A tryptophan on a beta strand is the most distinctive residue of this site on the Roadblock/LAMTOR2 domain-containing protein from Sphaerotilaceae.

Target sequence: MRASKDELSQAVDTLAQRPGIRGCALVEAGSGMVWTAHGELAAQASLWEAASDHWRLHRRHAAHFGCLGDFIAVALYHADGLIAVFRCAADPELLFIAVGQHRAVDWPTLQRMGMRIGELVAGRG

Starting minibinder, 89 residues: MSRKEVEKLIEEFFEEVLKQVKHYKDFQGDDIDEEVTEKILKMVERETERIEEEVIRIAPSMSEEEIRYLVRKERRKVYRKIKKMIESN

This is the structural model for those sequences.
């Protein structure tokens, strides 16, 4: 797993360097445990864990929203930024969390790149 | 909810916690030091509080003391399994 740890960390770090991004993290969905975090905000462990609580809160109430299909992502708008949370791997269930400037970040591209990081976790078959 | 149903819920919850610990341990590889161990134990502590709160909410007919006993009993088993995982590394 050590080579996989370094590879995952490098991939997340690369995404954290994109325009408008202040930080990115991989977080275990069930527990909020931060696997790796990078960028300006990387050291703010409580931020990543708290953002993942929003994913868990919505999951707890998911039956109420079944008419909308699967739960995909959370976007939390703030005065000076946006926090995006989405599942990028199913087993282990990992969230990709990114914080950045709402209008400076290409969020659709970031989401696709985060999903590709999740594919690294699910294995390289 | 019956006591047996609550016991099963708690057991299944901690089985998932152990799965998450194993994933994190595998992510860390051979570098299981005191800091990694402390993060794992802190996560188990946080998850313990979460399941206690959930069971209290969904099984109001059971006393908080009985719920705490059942959760702590299962948590003790989990701590022993985590110790074995770490020592086998």
């Amino acid at each position: 797993m050590r080579a996989s740890k370094d590879e995952l960390s490098q991939a997340v770090d690369t995404l954290a360097q994109r325009p408008g991004i202040r930080g990115c993290a991989l977080v275990e969905a069930g527990s909020g445990m931060v696997w790796t975090a990078h960028g300006e905000l990387a050291a703010q462990a409580s931020l990543w864990e708290a953002a993942s609580d929003h994913w868990r809160l919505h999951r707890r109430h998911a039956a109420h929203f079944g008419c909308l299909g699967d739960f995909i992502a959370v976007a939390l708008y703030h005065a000076d930024g946006l926090i995006a949370v989405f599942r990028c791997a199913a087993d282990p269930e990992l969230l990709f969390i990114a914080v950045g400037q709402h209008r400076a970040v290409d969020w659709p591209t970031l989401q696709r790149m985060g999903m590709r990081i999740g594919e690294l976790v699910a294995g390289r078959g | 909810m019956s006591r047996k149903e609550v016991e099963k819920l708690i057991e299944e919850f901690f089985e998932e916690v152990l799965k998450q610990v194993k994933h994190y341990k595998d992510f860390q590889g051979d570098d299981i030091d005191e800091e990694v161990t402390e993060k794992i134990l802190k996560m188990v502590e946080r998850e313990t509080e979460r399941i206690e709160e959930e069971v209290i909410r969904i099984a109001p007919s059971m006393s908080e003391e009985e719920i705490r006993y059942l959760v702590r009993k299962e948590r003790r088993k989990v701590y022993r399994k985590i110790k074995k995982m770490i020592e086998s590394n």

All structures and effects on binding here were computed, so they are plausible guesses rather than measurements.

That tryptophan, target Trp35, follows a loop running through Gly30, Ser31, Gly32, Met33 and Val34. At the start, the binder's first helix lay against Trp35 and reached target Lys5, Leu8, Glu28 and Pro92, while both helices met the loop.

## Trial 1: positions 27 and 28

F27Y and Q28M, in the first helix, raised predicted affinity and were carried forward. Binder Tyr27 kept the old ring's contacts with target Lys5, Leu8 and Trp35, while Met28 replaced a hydrogen bond to Lys5 with packing, plausibly along the lysine's hydrocarbon stem. Binder Tyr24 also gained a backbone hydrogen bond to target Glu28. Either change could have been responsible.

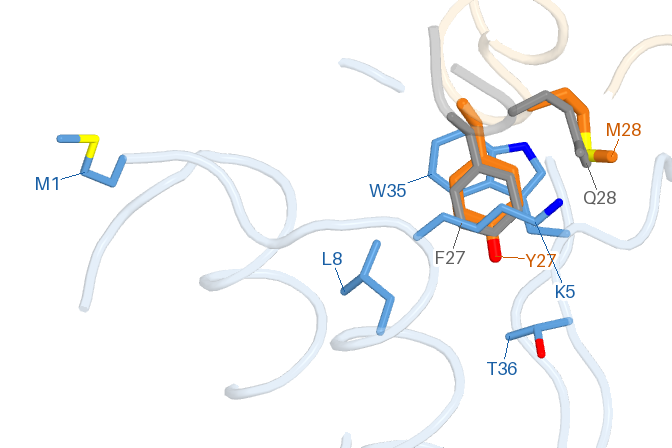
F27Y and Q28M, with old side chains gray, new ones orange, and target residues including Lys5, Leu8 and Trp35 blue. Each close-up shows one of several predicted models, with close polar atoms joined by dashes; only those that persist from model to model count as bonds in the text.

## Trial 2: positions 20 and 23

With Q20F and H23N, the design was predicted to bind more tightly and became the baseline. Binder Phe20 covered target Glu28 as well as Gly30 and Ser31; glycine leaves backbone exposed, which may suit a flat ring. Binder Asn23 kept histidine's contact with target Pro92 and added a hydrogen bond to Glu28. On the second helix, Lys39 newly engaged target Met33 and Val34.

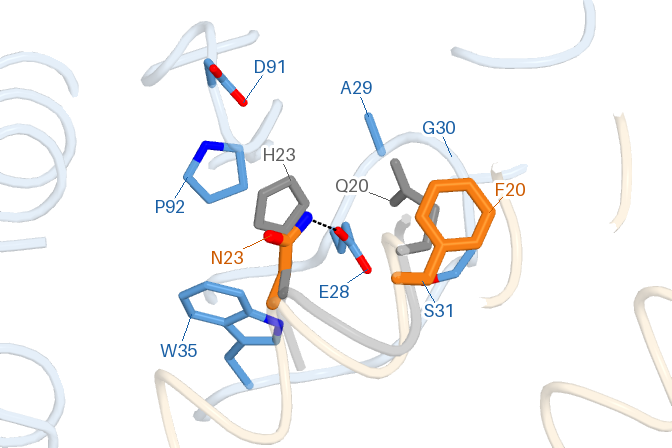
Q20F and H23N beside target Glu28, Gly30, Ser31 and Pro92.

## Trial 3: positions 26 and 27

D26I and Y27L lowered predicted affinity sharply and were dropped. Binder Asp26 had lacked a stable partner, whereas Tyr27 in this baseline touched target Met1, Lys5, Leu8 and Trp35 and hydrogen-bonded to the Trp35 backbone. Leucine may have filled that space poorly, but the variant could not be placed reliably.

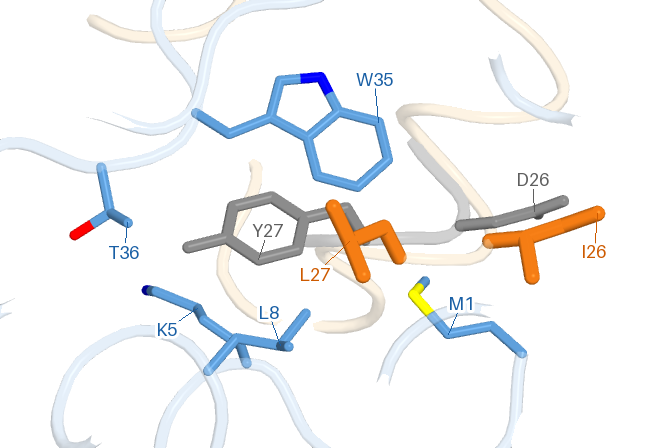
Y27L and D26I overlaid on the earlier pose, near target Lys5, Leu8 and Trp35.

## Trial 4: positions 23 and 46

The variant carrying N23F and R46F was predicted to bind far more weakly, so the baseline stood. Phenylalanine could supply neither binder Asn23's hydrogen bond to target Glu28 nor binder Arg46's salt bridge to target Glu49 and hydrogen bond to the Ser31 backbone. Those losses were a plausible cause, though the new complex was uncertain.

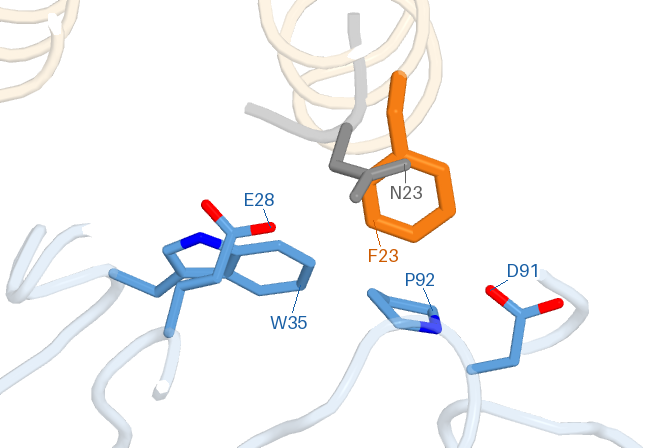
N23F overlaid on the earlier pose, near target Glu28, Trp35 and Pro92.

## Trial 5: positions 39 and 43

K39H and M43I, in the second helix, gave much lower predicted affinity and were discarded. Binder Lys39 had rested against target Met33 and hydrogen-bonded to the Val34 backbone; histidine only grazed them. Binder Ile43 retained target Met33 but lost Ser31, perhaps because it lacked methionine's reach. Binder Asn23 also lost its bond to target Glu28.

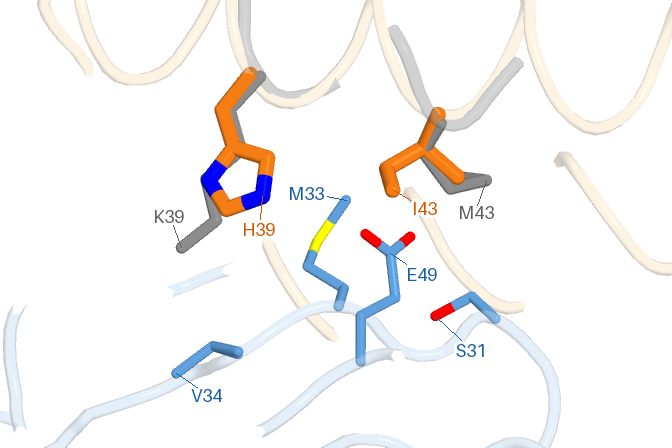
M43I and K39H with target Ser31, Met33 and Val34.

## Trial 6: positions 23 and 46

After N23R and R46K, predicted affinity was lower, and neither was kept. Binder Arg23 formed a salt bridge with target Glu28 but left Pro92. Binder Lys46 preserved the bridge to target Glu49 without the Ser31 backbone bond. Binder Tyr27 and Lys39 lost their bonds to target backbone too, suggesting that matching charges could not make up for a poorer fit.

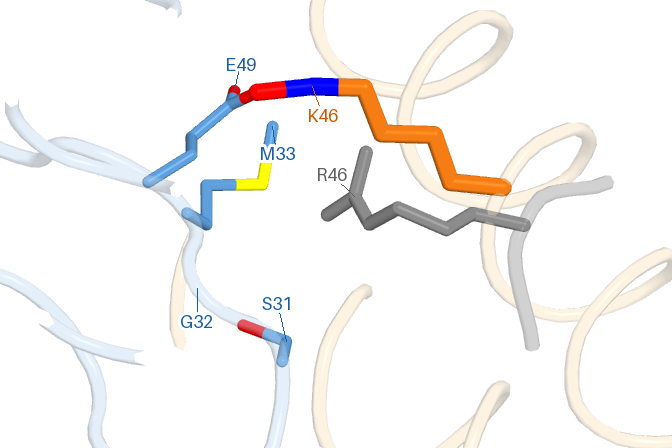
R46K with target Ser31, Met33 and Glu49.

## Trial 7: positions 39 and 43

Combining K39H with M43Y weakened predicted binding, leaving the baseline in place. This time binder His39 reproduced lysine's contacts with target Met33 and Val34, and Tyr43 matched methionine's with target Ser31 and Met33. The local contacts therefore did not explain the decline. It may have arisen elsewhere, as binder Asn23 left target Pro92 and binder Tyr27 lost its hydrogen bond to target Trp35.

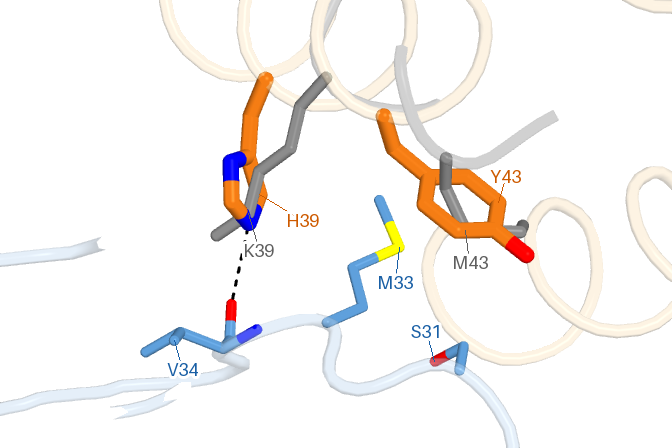
K39H and M43Y beside target Ser31, Met33 and Val34.

## Trial 8: positions 39 and 47

With K39L and E47K, the binder was predicted to bind much more weakly, and both were set aside. No dependable complex emerged. Leucine's side chain could not donate binder Lys39's hydrogen bond to target Val34. Binder Glu47 had only brushed target Gly30 and Ser31, but reversing its charge near binder Arg46 and Arg50 may also have been costly.

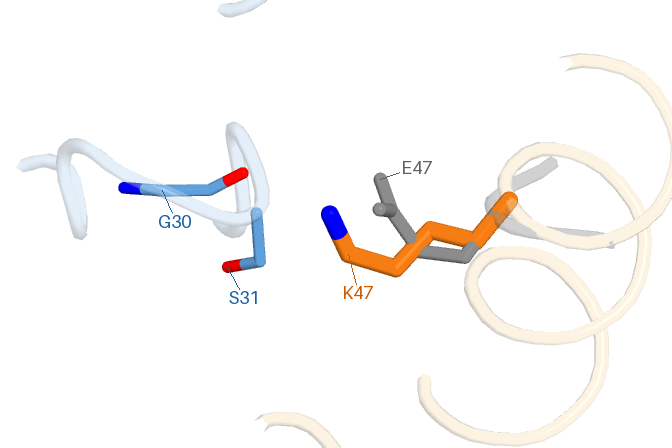
E47K overlaid on the earlier pose, near target Gly30 and Ser31.

## Trial 9: positions 20 and 23

F20Q and N23T brought a large fall in predicted affinity and were not retained. Binder Gln20 hydrogen-bonded to the target's Ser31 backbone but gave up the ring's contact with Glu28. Binder Thr23 touched target Glu28 and Pro92 without asparagine's hydrogen bond, and binder Lys39 disengaged from the target loop. Much of what trial 2 had added was undone, which probably accounted for the fall.

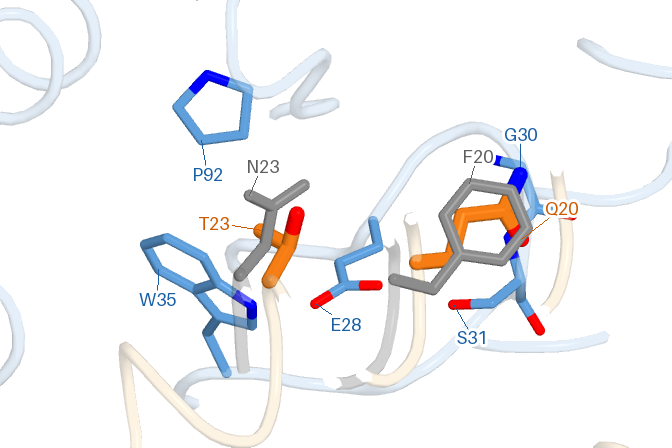
F20Q and N23T with target Glu28, Gly30, Ser31 and Pro92.

## Trial 10: positions 20 and 24

For F20L with Y24R, predicted affinity was far lower, and the baseline held. Binder Phe20 had covered target Glu28, Gly30 and Ser31, while Tyr24 lay against target Met33 and Trp35. Removing both rings and putting a charge beside that hydrophobic pair may have disrupted the interface, although the variant's placement was too uncertain to tell.

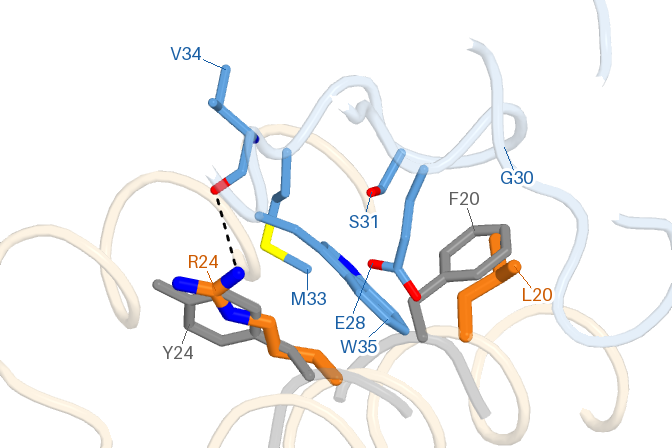
Y24R and F20L overlaid on the earlier pose, near target Gly30, Met33 and Trp35.

## Trial 11: positions 20 and 31

The design with F20Y and D31W was predicted to bind more weakly and was dropped. Binder Tyr20 met the same target residues as phenylalanine. In the binder's loop, however, Trp31 gave up aspartate's salt bridge to target Lys5 and found no lasting partner. That was the more visible loss, though a cost from tyrosine's added hydroxyl could not be excluded.

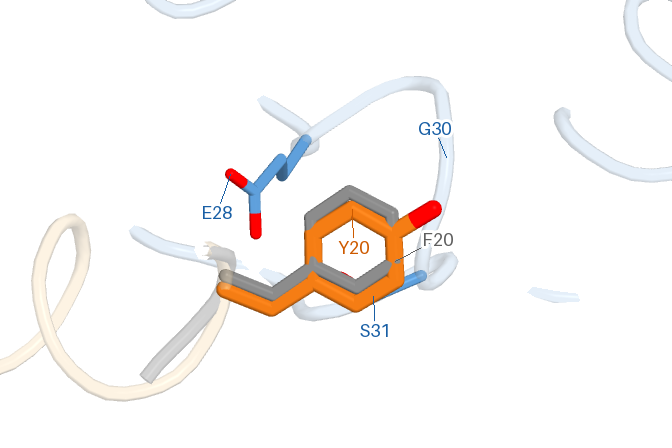
F20Y beside target Glu28, Gly30 and Ser31.

## Trial 12: positions 20 and 27

F20L and Y27F reduced predicted affinity greatly, and neither was adopted. Binder Leu20 still reached target Glu28, Gly30 and Ser31. Binder Phe27 stayed against target Lys5, Leu8 and Trp35, but lost Met1 and the Trp35 backbone bond, while binder Lys39 let go of the target loop. The smaller surface at position 20, the missing hydroxyl at 27, or both may have mattered.

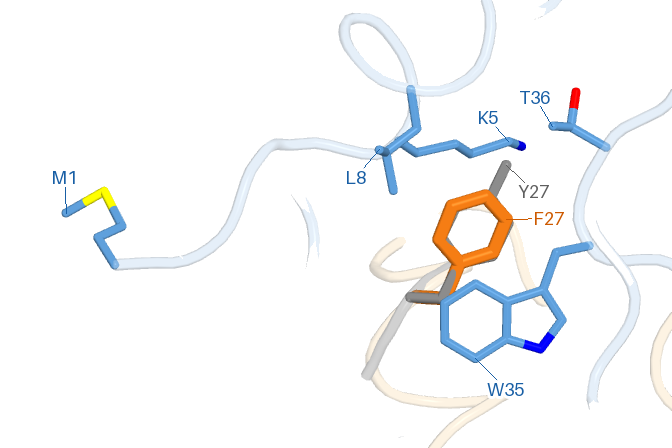
Y27F with target Met1, Lys5, Leu8 and Trp35.

## Trial 13: positions 28 and 50

M28V and R50Q left predicted affinity about the same, so the baseline was retained. The shorter binder Val28 scarcely reached target Lys5, and Gln50 lost arginine's faint contact with target Gly30. The salt bridge from binder Asp31 to target Lys5 also disappeared, suggesting that it was dispensable and might not alone explain trial 11.

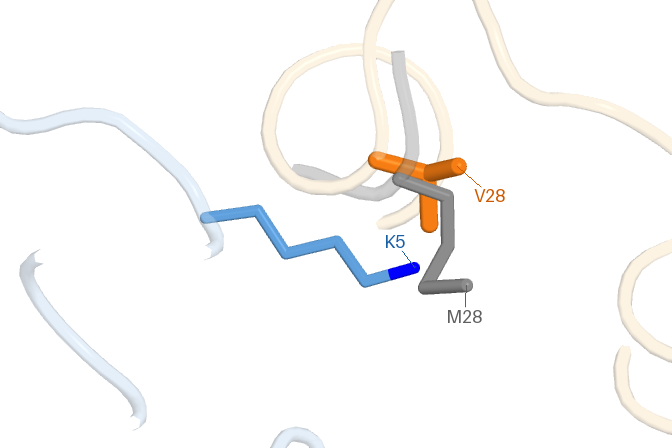
M28V beside target Lys5.

## Trial 14: positions 42 and 47

With K42R and E47Q, predicted affinity was higher, and this design became the baseline. Binder position 42 had no consistent target contact before or after. Where binder Glu47 had skimmed the target loop, Gln47 hydrogen-bonded to its Ser31 backbone, and binder Arg50 gained a bond to its Gly30 backbone. An amide can donate to a backbone carbonyl where a carboxylate cannot, a plausible explanation, although the changes were not tested separately.

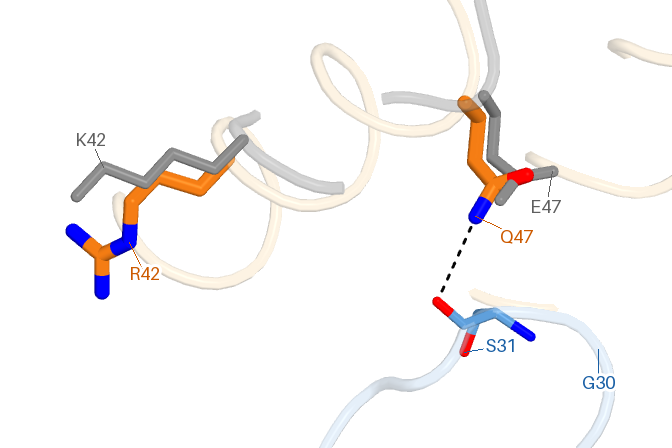
E47Q and K42R with target Gly30 and Ser31.

## Trial 15: positions 26 and 46

D26R and R46M produced a design predicted to bind far more weakly, which was discarded. Binder Asp26 had made no regular target contact, but Arg46 had leaned on target Glu49 and paired with its charge. Neutral methionine could not keep that salt bridge, a likely cost, though there was no trustworthy complex to inspect.

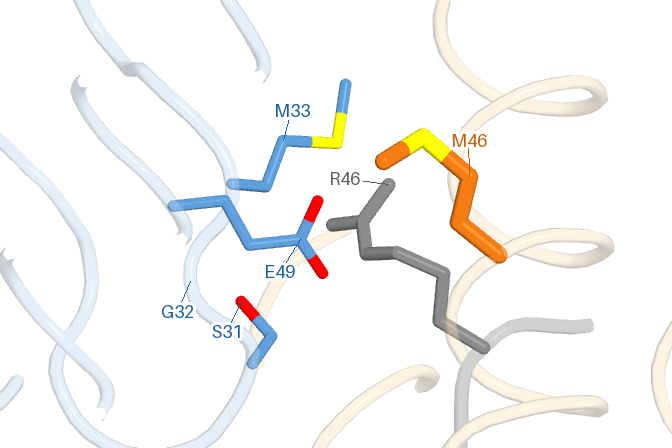
R46M overlaid on the earlier pose, near target Ser31, Met33 and Glu49.

## Trial 16: positions 24 and 50

Following Y24I and R50Y, predicted affinity dropped steeply, and the baseline stayed. The changes removed binder Tyr24's ring from target Met33 and Trp35, along with the arginine that had bonded to target Gly30. The resulting arrangement was unclear. Since position 50 had tolerated glutamine in trial 13, suspicion fell more on isoleucine, though a bulky Tyr50 could also have interfered.

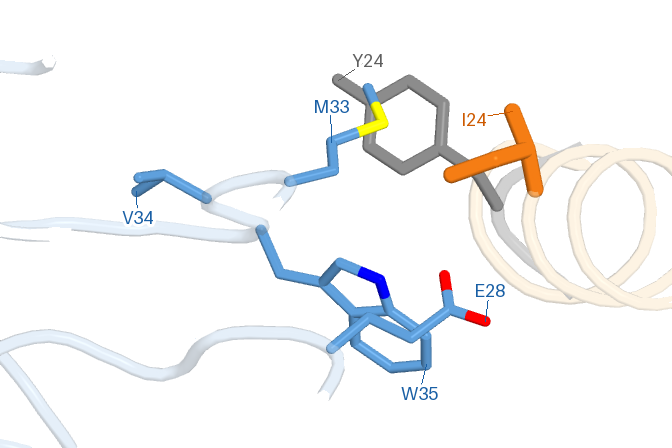
Y24I overlaid on the earlier pose, near target Glu28, Met33 and Trp35.

## Trial 17: positions 24 and 27

Y24L together with Y27F made predicted binding much weaker, and both were rejected. The two binder tyrosines had shared target Trp35, with Tyr24 also meeting target Met33 and Tyr27 meeting target Lys5 and Leu8. The variant had no convincing placement, suggesting that hydrophobicity alone could not replace their shape and hydroxyl groups.

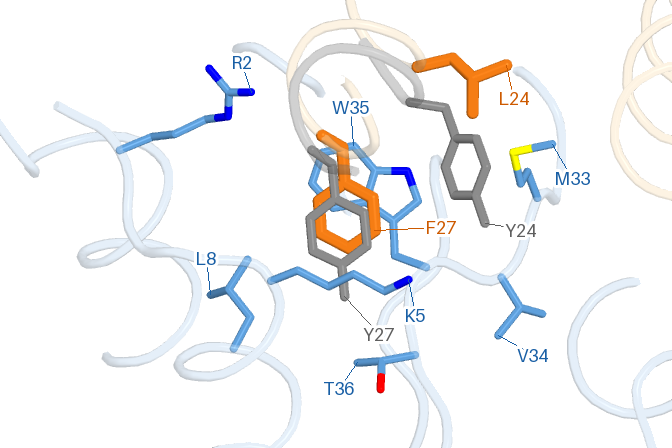
Y27F and Y24L overlaid on the earlier pose, near target Lys5, Leu8, Met33 and Trp35.

## Trial 18: positions 46 and 47

Bearing R46W and Q47Y, the design was predicted to bind much more weakly and was not kept. Binder Trp46 lost arginine's salt bridge to target Glu49 and settled on nothing else. Binder Tyr47 lay against target Ser31 and bonded to the Gly30 backbone instead of Ser31's, while binder Arg50 lost its own bond to Gly30. The new contacts apparently did not repay those losses.

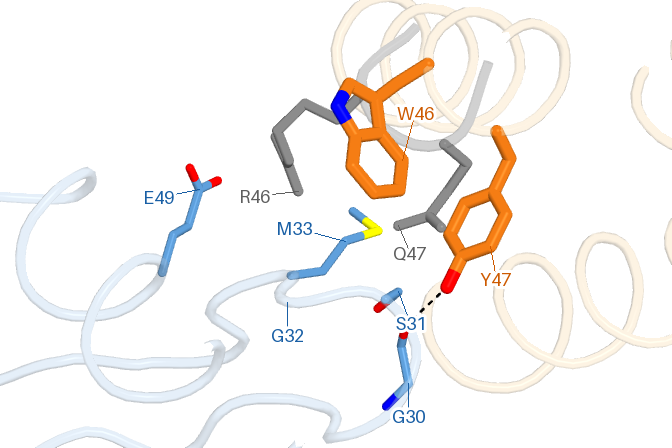
R46W and Q47Y with target Gly30, Ser31 and Glu49.

## The resulting design

The best design came from trial 14. It carried Q20F, H23N, F27Y, Q28M, K42R and E47Q, and was predicted to bind far more tightly than the start, with a confidently modelled interface.

Final sequence: MSRKEVEKLIEEFFEEVLKFVKNYKDYMGDDIDEEVTEKILRMVERQTERIEEEVIRIAPSMSEEEIRYLVRKERRKVYRKIKKMIESN

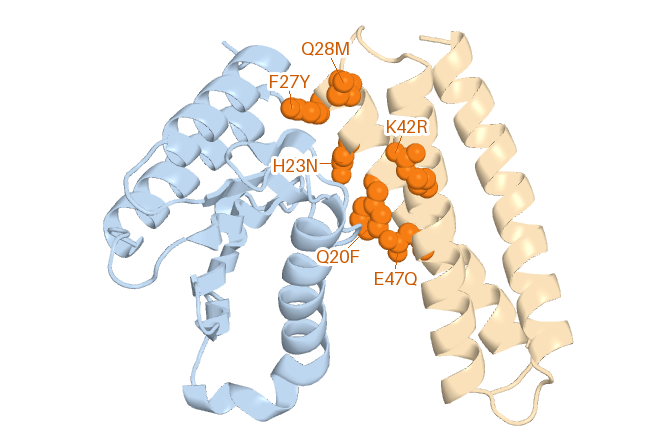
The whole final complex, with the target pale blue, the binder pale orange and side chains that differ from the start as orange spheres.

## What the target wanted

On the binder's first helix, the predictions favored aromatic rings: Phe20 over target Glu28, Gly30 and Ser31, Tyr24 against target Met33 and Trp35, and Tyr27 among target Lys5, Leu8 and Trp35. Between them, the small amide of Asn23 suited target Glu28 and Pro92.

On the second helix, they favored flexible Met43 against target Ser31 and Met33, Arg46 paired with target Glu49, and hydrogen-bond donors facing the loop's backbone, Lys39 at target Val34 and Gln47 at target Ser31. Binder positions 28 and 50 appeared more tolerant.

The predictions argued against replacing the first helix's rings with aliphatic or charged side chains, and against hydrophobic replacements at binder positions 23, 39 and 46. Because every trial combined two changes, each of these preferences remained an inference.